Improving a Minibinder Against a Death-on-Curing Family Toxin, One Change at a Time

The target is a type II toxin-antitoxin system death-on-curing family toxin from Rhizobium meliloti, and the binder is a minibinder of 89 residues.

Target sequence: MTTEPVWVSLDHATRINKRILEGTPENHFVRDIAALEAGIDRPKNRFHIARLTRLPVLATHLIYGVGKAHAFEQGNKRTAWLLARYFLELNGYTLRYPHDDRRRSAMQLELAKLVERLMSDDAAFEPLAEEIDAHLVIRRG

Starting binder sequence, the first current lead: MSYEEKVVKGENKIKKKMVKVLKESKNKKELKKGLKVLYKEFLKFSKNLREVVKDEVLEQLMDFLVKEYRKLKKEGKLSFFADEDEEEQ

The two are predicted to dock like this:
């Protein structure tokens, strides 16, 4: 019935953090490797132990785990978000934004606000998972 | 002007420059140089955007660049054979 997702790795997270800081004065630096590994492993643990199988929920746990770990010196929220996007894509899905530019920009802002809110307010978890789910589509090609 | 309108205006400005760089670059080195300049412009444009927003805007711009490259290649409108996108190369 439910196929185990393809999980993201420490290497994926560190390459994303390096990439987003490229061309800026900020340095890629992992402050706490153990915390990063725990954050990355969170959705896998929730899948196996709590039997959470829905990809939007698992992606939100990944954002929560990596973002809250604060294991990078810079770019923790951005890395957590992009890593979750990559997790979904590895599992055959992507986010589809509205074609209308203004609606697309509004959706991008809403997702960003929910990610930010999740870092300080666990009540943002379900709204974020629902927003991801509402826009998740099967990835082509 | 609303927040969304300001963001879209800035995106469109960069998109227009991307098309120009694709059409006018005469070789791989010239293309990479033009895209590096545009990445610096993106960094300036995105400075005041929220963190996650800037990543989504960048991904959208990169997707536009790739699609435009493929479109121009298929139509025979590239002045040379070019590599994929503006990532680190």
């Amino acid at each position: 019935m439910t196929t185990e997702p393809v999980w993201v790795s420490l290497d994926h997270a560190t390459r994303i953090n390096k990439r987003i800081l490229e061309g800026t004065p900020e340095n890629h630096f992992v402050r706490d490797i153990a915390a990063l590994e725990a954050g990355i492993d969170r959705p896998k643990n929730r899948f196996h132990i709590a039997r959470l199988t829905r990809l939007p929920v698992l992606a939100t746990h990944l954002i929560y785990g990596v973002g809250k770990a604060h294991a990078f010196e810079q770019g923790n929220k951005r890395t957590a978000w992009l890593l979750a996007r990559y997790f979904l894509e590895l599992n055959g899905y992507t986010l589809r934004y509205p074609h209308d530019d203004r609606r697309r920009s509004a959706m991008q802002l809403e997702l960003a606000k929910l990610v930010e809110r999740l870092m300080s307010d666990d009540a943002a978890f379900e709204p974020l998972a629902e927003e991801i789910d509402a826009h998740l589509v099967i990835r082509r090609g | 002007m609303s927040y969304e309108e300001k963001v879209v205006k800035g995106e469109n400005k960069i998109k227009k420059k991307m098309v120009k760089v694709l059409k006018e670059s005469k070789n791989k080195k010239e293309l990479k140089k033009g895209l590096k300049v545009l990445y610096k412009e993106f960094l300036k444009f995105s400075k005041n955007l929220r963190e996650v927003v800037k990543d989504e805007v960048l991904e959208q711009l990169m997707d536009f660049l790739v699609k435009e490259y493929r479109k121009l290649k298929k139509e025979g409108k590239l002045s040379f054979f070019a590599d994929e996108d503006e990532e680190e190369q």

Every structure below is a computer model, and every verdict on binding was read from a predicted interface; nothing was measured.

The first trial made two changes in helix 1 of the binder, E4D and N12F. Glu4 lay against the target's Arg102, Ser105 and Ala106, while Asn12 only grazed Asp101. Should the binder carry E4D and N12F, its affinity for the target was predicted to fall by a large margin. The current lead stayed as it was. The model could not place the changed binder with any confidence, so no new contacts can be described. Asp is shorter than Glu and Phe far bulkier than Asn, and either difference may have hurt; the pair was not separated.

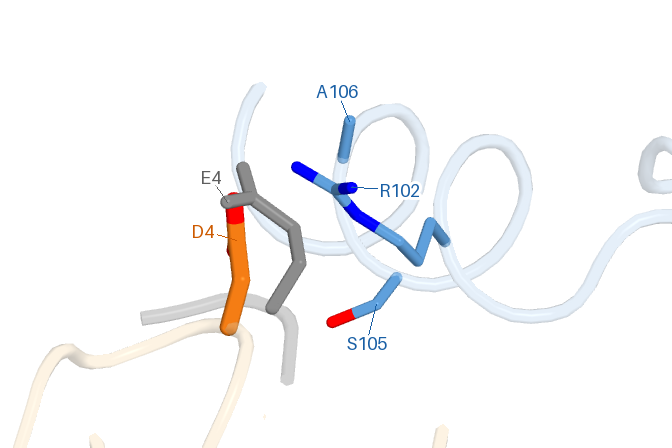
E4D with the old side chain in gray, the new one in orange and the target's Arg102, Ser105 and Ala106 in blue, drawn on the earlier design's pose. Each close-up shows one of several predicted models, with close polar atoms joined by dashes; the discussion ignores those that don't recur across predictions.

The next trial paired L43M in helix 2 with D55W in helix 3. Leu43 rested on the target's Thr24. Asp55 touched Arg78 and Leu82 and formed a salt bridge with Arg78. L43M and D55W on the target: probable impairment, and a large one by the prediction. The current lead was kept. No dependable arrangement emerged for the pair. Trp is much larger than Asp and carries no charge to offer Arg78, which may have contributed, but the trial cannot say which change mattered more.

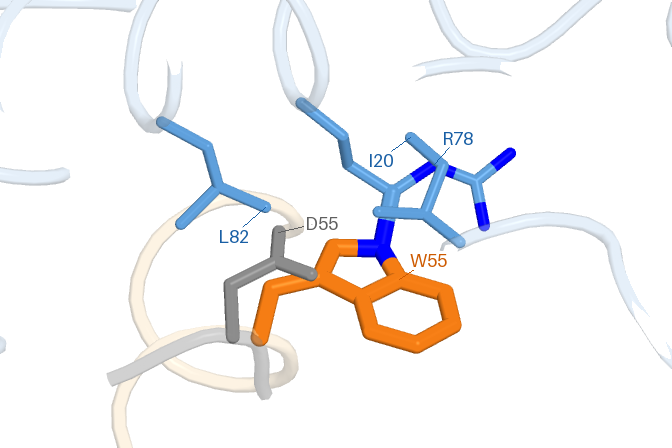
D55W, shown with the target's Ile20, Arg78 and Leu82.

V52E came next, alone, in the middle of helix 3. Val52 was a greasy contact, set against the target's Trp81, Ala112 and Val115. With V52E in place, the binder was predicted to underperform the current lead, which therefore stayed. Glu52 held no lasting contact with the target, and the binder settled in a different pose. A likely reason is that a charged side chain is a poor substitute for Val beside such nonpolar neighbors.

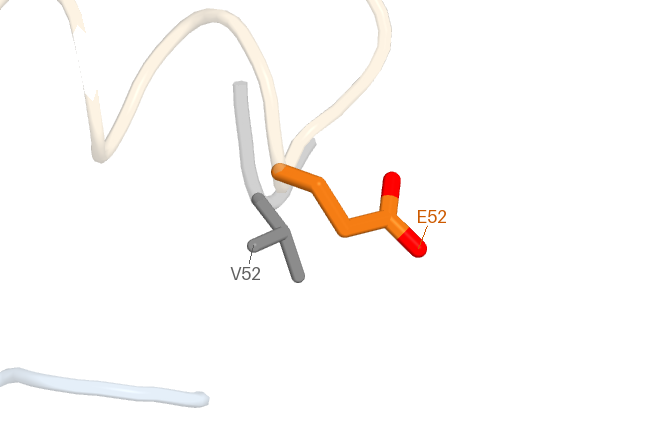
V52E, with the old binder laid onto the new pose and no target residue close enough to be drawn.

The following trial changed the loop before helix 3: R50A. Arg50 reached the target's Lys113 and Glu116 and made a salt bridge with Glu116. Should the binder carry R50A, its affinity for the target was predicted to fall far. The current lead was unchanged. The modelled complex lost its definition, leaving no contacts to report for Ala50. Ala has neither the length nor the positive charge of Arg, so the loss of the pairing with Glu116 is a reasonable suspect.

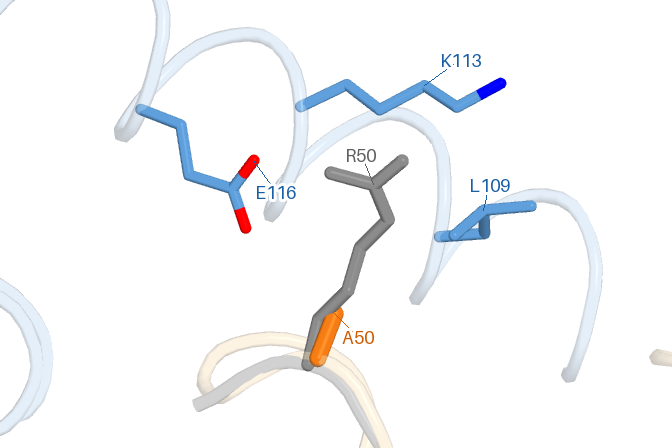
R50A, drawn on the earlier design's pose with the target's Leu109, Lys113 and Glu116.

Two neighbors in helix 3 were then changed together, E56Y and V57S. Glu56 was hydrogen-bonded to the target's Trp81 and Tyr97, touched both of them and Gln108, and paired with Arg85 in a salt bridge. Val57 made only marginal contact with Gln108. E56Y and V57S on the target: probable impairment, predicted to be large. The current lead remained. The model gave no trustworthy placement. Tyr lacks the negative charge that Glu offered Arg85, which may explain some of the loss, though V57S was present too.

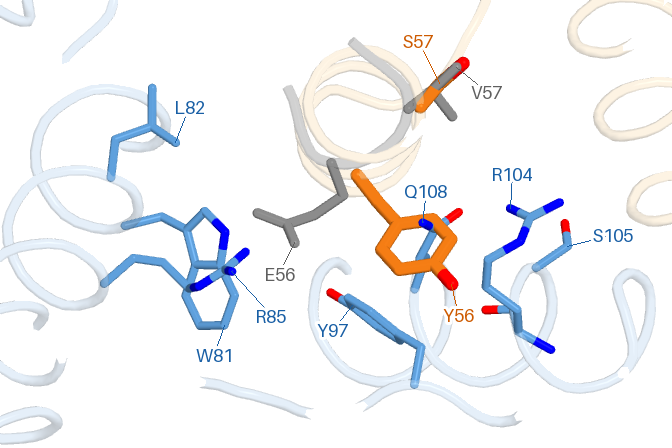
E56Y and V57S, drawn on the earlier design's pose with the target's Trp81, Leu82, Arg85, Tyr97, Arg104, Ser105 and Gln108.

E11H, in helix 1, was tried by itself. Glu11 formed a salt bridge with the target's Arg104. With E11H in place, the binder was predicted to underperform the current lead badly, and the lead was retained. His11 could not be assigned a reliable position. His cannot supply the negative charge that Glu11 presented to Arg104, and this is the probable cause.

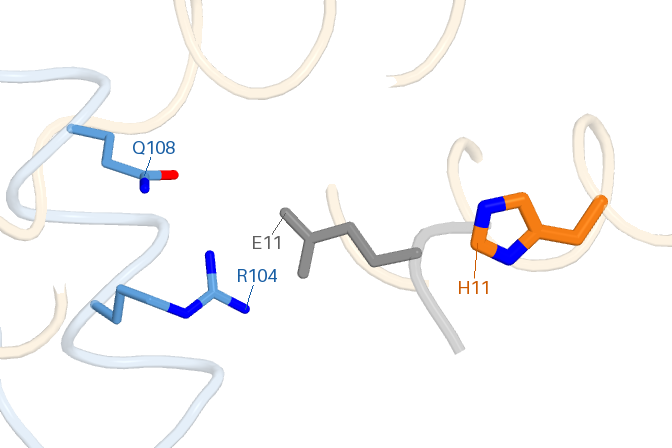
E11H, drawn on the earlier design's pose with the target's Arg104 and Gln108.

The next pair joined Y3W, near the start of helix 1, to E88Q, in the tail of the binder. Tyr3 sat against the target's Leu109, whereas Glu88 had no steady contact with the target. Should the binder carry Y3W and E88Q, its affinity for the target was predicted to fall greatly. The current lead stood. Neither new residue could be located with confidence. Trp is aromatic like Tyr but larger, so a poorer fit near Leu109 is possible; the trial does not isolate it.

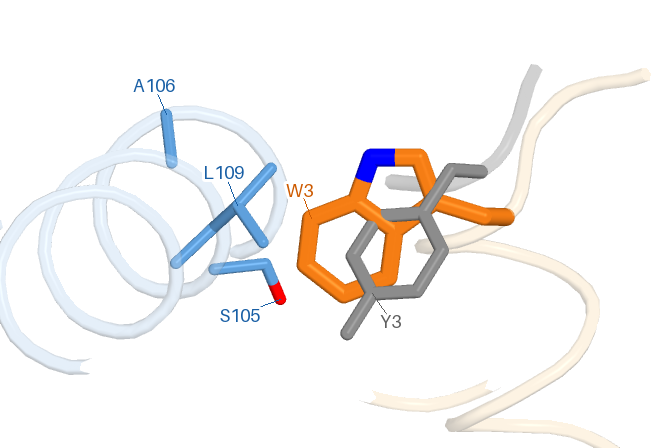
Y3W, shown with the target's Ser105, Ala106 and Leu109.

Position 56 was revisited with a single change, E56K. In the current lead Glu56 still had its hydrogen bonds to the target's Trp81 and Tyr97, its contact with Gln108 and its salt bridge with Arg85. E56K on the target: probable impairment, again predicted to be large. The lead did not change. The binder's placement became uncertain. Lys puts a positive charge where Glu had faced the positive Arg85, so repulsion is the likely trouble, and here no second change clouds the reading.

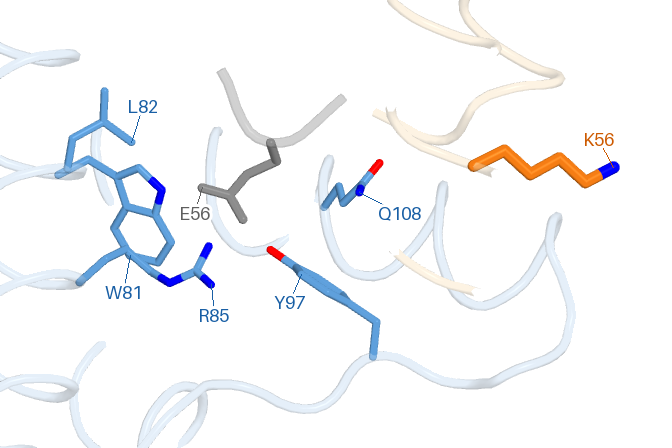
E56K, drawn on the earlier design's pose with the target's Trp81, Leu82, Arg85, Tyr97 and Gln108.

F81P lay in the loop after helix 3, away from the interface. Phe81 had no steady contact with the target. With F81P in place, the binder was predicted to outperform the current lead, and it became the new one. Pro81 did not touch the target either, and a few contacts elsewhere dropped out: Arg50 with Glu116, Val53 with Leu109 and Glu56 with Tyr97. The contacts do not explain the gain.

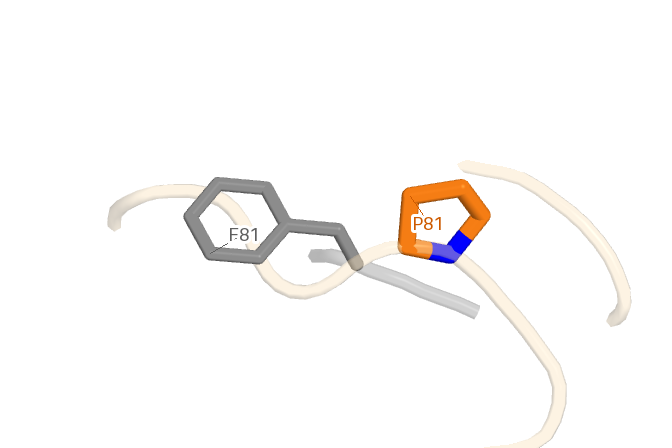
F81P, with the old binder laid onto the new pose and no target residue close enough to be drawn.

On this new lead, Q60E was tried in helix 3. Gln60 was hydrogen-bonded to the target's Arg104 and also lay against it. Should the binder carry Q60E, its affinity for the target was predicted to fall sharply. The lead with Pro81 was kept. Glu60 still touched Arg104, but the hydrogen bond was no longer seen, while Val53 gained contact with Leu109. A negative charge beside Arg would ordinarily seem favorable, so the contacts do not account for so large a drop.

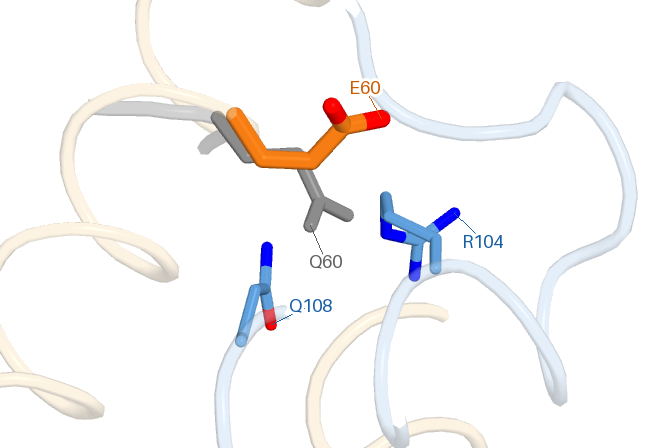
Q60E, shown with the target's Arg104 and Gln108.

Arg50 was changed again, this time by R50D. In the current lead it touched the target's Leu109 and Lys113, sat near the like charge of Lys113, and kept its salt bridge with Glu116. R50D on the target: probable impairment, with a large predicted loss. The lead was not replaced. Asp50 had no well-defined place in the model. It would bring a negative charge toward the negative Glu116, and like R50A it gives up the positive charge that had paired there.

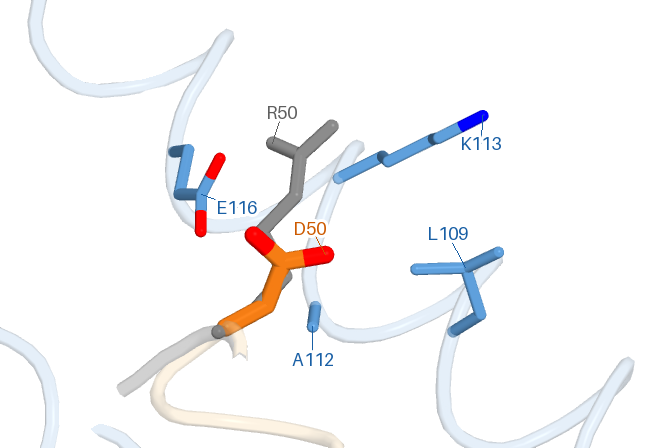
R50D, drawn on the earlier design's pose with the target's Leu109, Ala112, Lys113 and Glu116.

D55A then returned to position 55 in helix 3, without a partner. Asp55 touched the target's Arg78 and Leu82 and had a salt bridge with Arg78. With D55A in place, the binder was predicted to outperform the current lead, and D55A was carried forward beside F81P. Ala55 gave up the salt bridge yet still lay against Arg78 and Leu82. Nearby, Arg50 gained contact with Ala112 and Glu116, and Glu51 with Lys77. A small, uncharged side chain may simply suit the space beside Leu82 better.

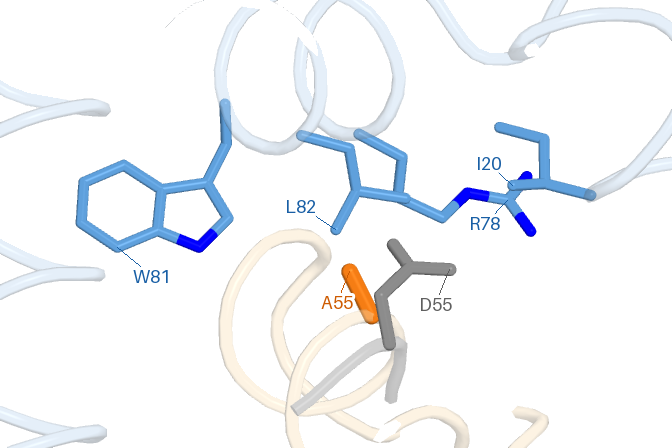
D55A, shown with the target's Ile20, Arg78, Trp81 and Leu82.

Y39E was next, in helix 2. Tyr39 lay against the target's Gly23, and its side chain was hydrogen-bonded to the backbone of Glu22. Should the binder carry Y39E, its affinity for the target was predicted to hold steady. The current lead was kept. Glu39 still touched Gly23 but lost the hydrogen bond, which suggests that this bond added little to the prediction.

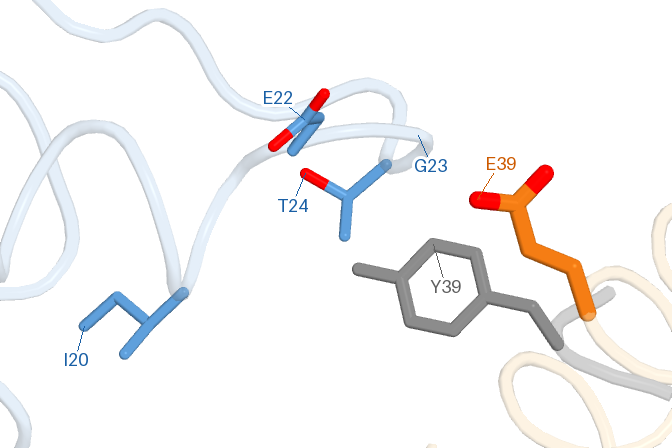
Y39E, shown with the target's Ile20, Glu22, Gly23 and Thr24.

V52Y tested the middle of helix 3 once more. Val52 remained against the target's Trp81, Ala112 and Val115. V52Y on the target: probable impairment, predicted to be large. The lead held its place. No credible pose was found for Tyr52. Tyr is considerably bulkier than Val, and may be too large for this spot.

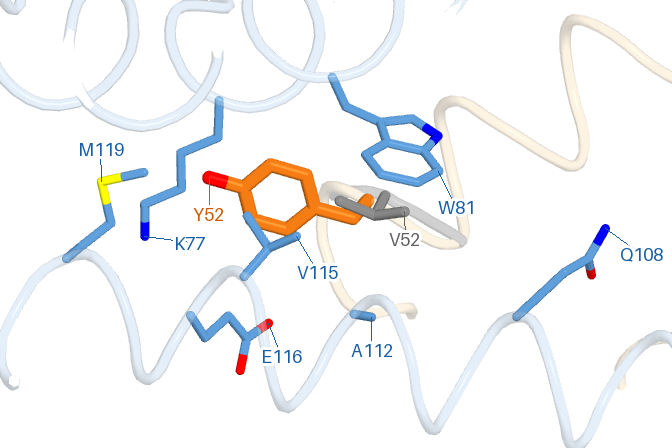
V52Y, shown with the target's Lys77, Trp81, Gln108, Ala112, Val115, Glu116 and Met119.

Y39M in helix 2 was combined with L58K in helix 3. Tyr39 had its contact with the target's Gly23 and its hydrogen bond to the backbone of Glu22; Leu58 had no steady contact. With Y39M and L58K in place, the binder was predicted to outperform the current lead, and both changes were carried forward. Met39 kept the contact with Gly23. The side chain of Lys58 hydrogen-bonded to the backbone of Arg19, Ile20 and Glu22, and Gln60 gained a hydrogen bond to Gln108. Lys58's new polar contacts are a plausible source of the gain, though the two changes were never separated.

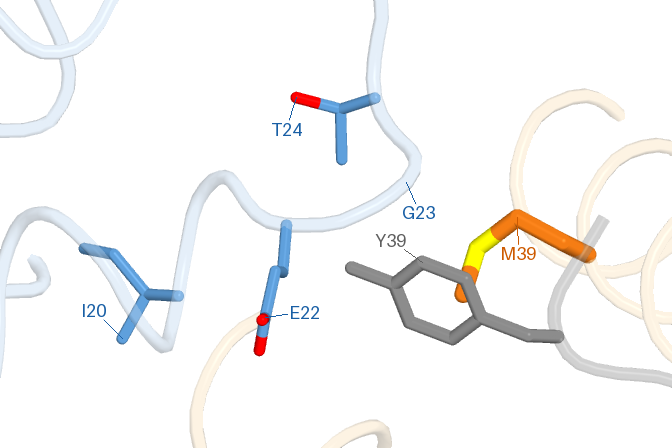
Y39M, shown with the target's Ile20, Glu22, Gly23 and Thr24.

E51W and E56I were then made together in helix 3. Glu51 touched the target's Lys77 and Arg78 and had a salt bridge with Arg78. Glu56 was hydrogen-bonded to Trp81 and Tyr97, and paired with Arg85. Should the binder carry E51W and E56I, its affinity for the target was predicted to fall heavily. The lead stayed put. The model could not settle on an arrangement. Both changes remove a negative charge that had faced an Arg, a likely cost, though their shares are unknown.

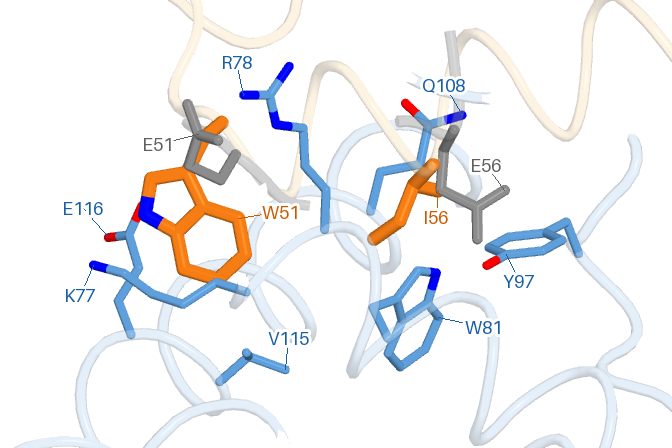
E51W and E56I, shown with the target's Lys77, Arg78, Trp81, Tyr97, Gln108, Val115 and Glu116.

E4M in helix 1 was paired with V53I in helix 3. Glu4 lay against the target's Ser105 and Ala106, and Val53 made slight contact with Gln108, Leu109 and Ala112. E4M and V53I on the target: probable impairment, and a large one by prediction. The current lead was kept. Neither residue had a reliable new position. Met lacks the charge and polarity of Glu, which may matter beside Ser105, but V53I could equally be involved.

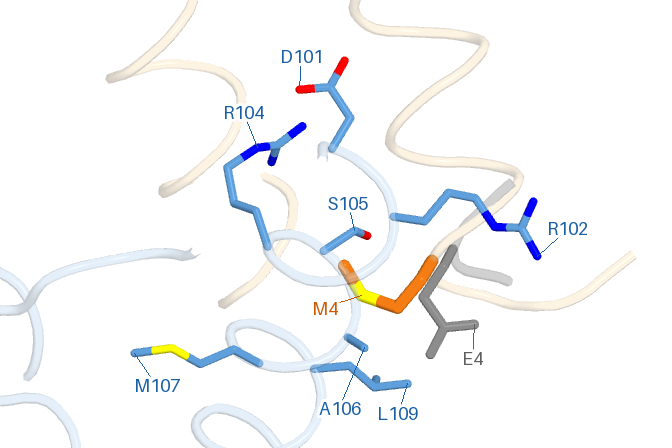
E4M, drawn on the earlier design's pose with the target's Asp101, Arg102, Arg104, Ser105, Ala106, Met107 and Leu109.

The overall best was therefore the lead carrying F81P, D55A, Y39M and L58K, predicted to bind far better than the starting design.

Final binder sequence: MSYEEKVVKGENKIKKKMVKVLKESKNKKELKKGLKVLMKEFLKFSKNLREVVKAEVKEQLMDFLVKEYRKLKKEGKLSFPADEDEEEQ

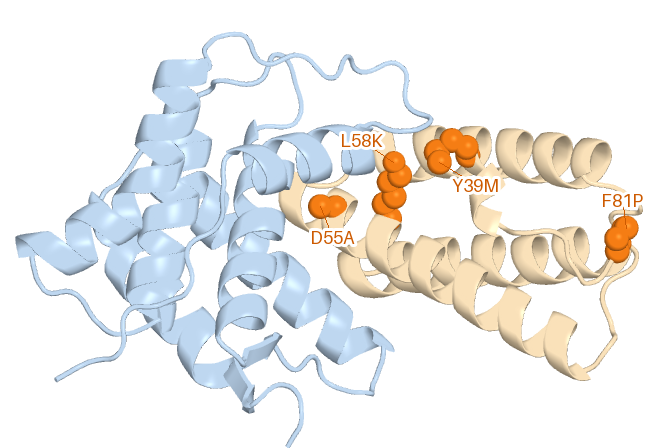
The whole final complex, with the target in pale blue, the binder in pale orange and the side chains that differ from the start as orange spheres.

What this target wants, as far as the predictions favor anything, is a binder that matches its charges. Its face is rich in positive residues, and the binder's acids answer them: Glu5 pairs with Arg102, Glu11 with Arg104, Glu51 with Arg78, Glu56 with Arg85 and Glu59 with Arg19. The clearest evidence is at positions 11 and 56, where E11H and E56K each failed alone in the model; keep Glu at both. Glu51 probably deserves the same care, although it was changed only alongside Glu56. The target's Glu116 calls for the opposite charge, and Arg50 supplies it; neither Ala nor Asp was predicted to serve there.

Position 52 favors a small, nonpolar side chain against Trp81, Ala112 and Val115, so avoid charge and bulk. Position 55 favors Ala over Asp, a reminder that a salt bridge is not always worth keeping; Trp fared badly there, but only in company with L43M. Gln60 is best left alone, even though its contacts do not show why Glu is worse. Position 39 appears tolerant, and Lys58 is promising for its reach to the backbone around Arg19 to Glu22, with the caution that it arrived together with Met39. Tyr3 and Glu4 are safest unchanged, since every trial that altered them was predicted to lose, always with a second change present. Finally, Pro81 shows that a residue far from the target can still shift the prediction, for reasons the contacts leave open.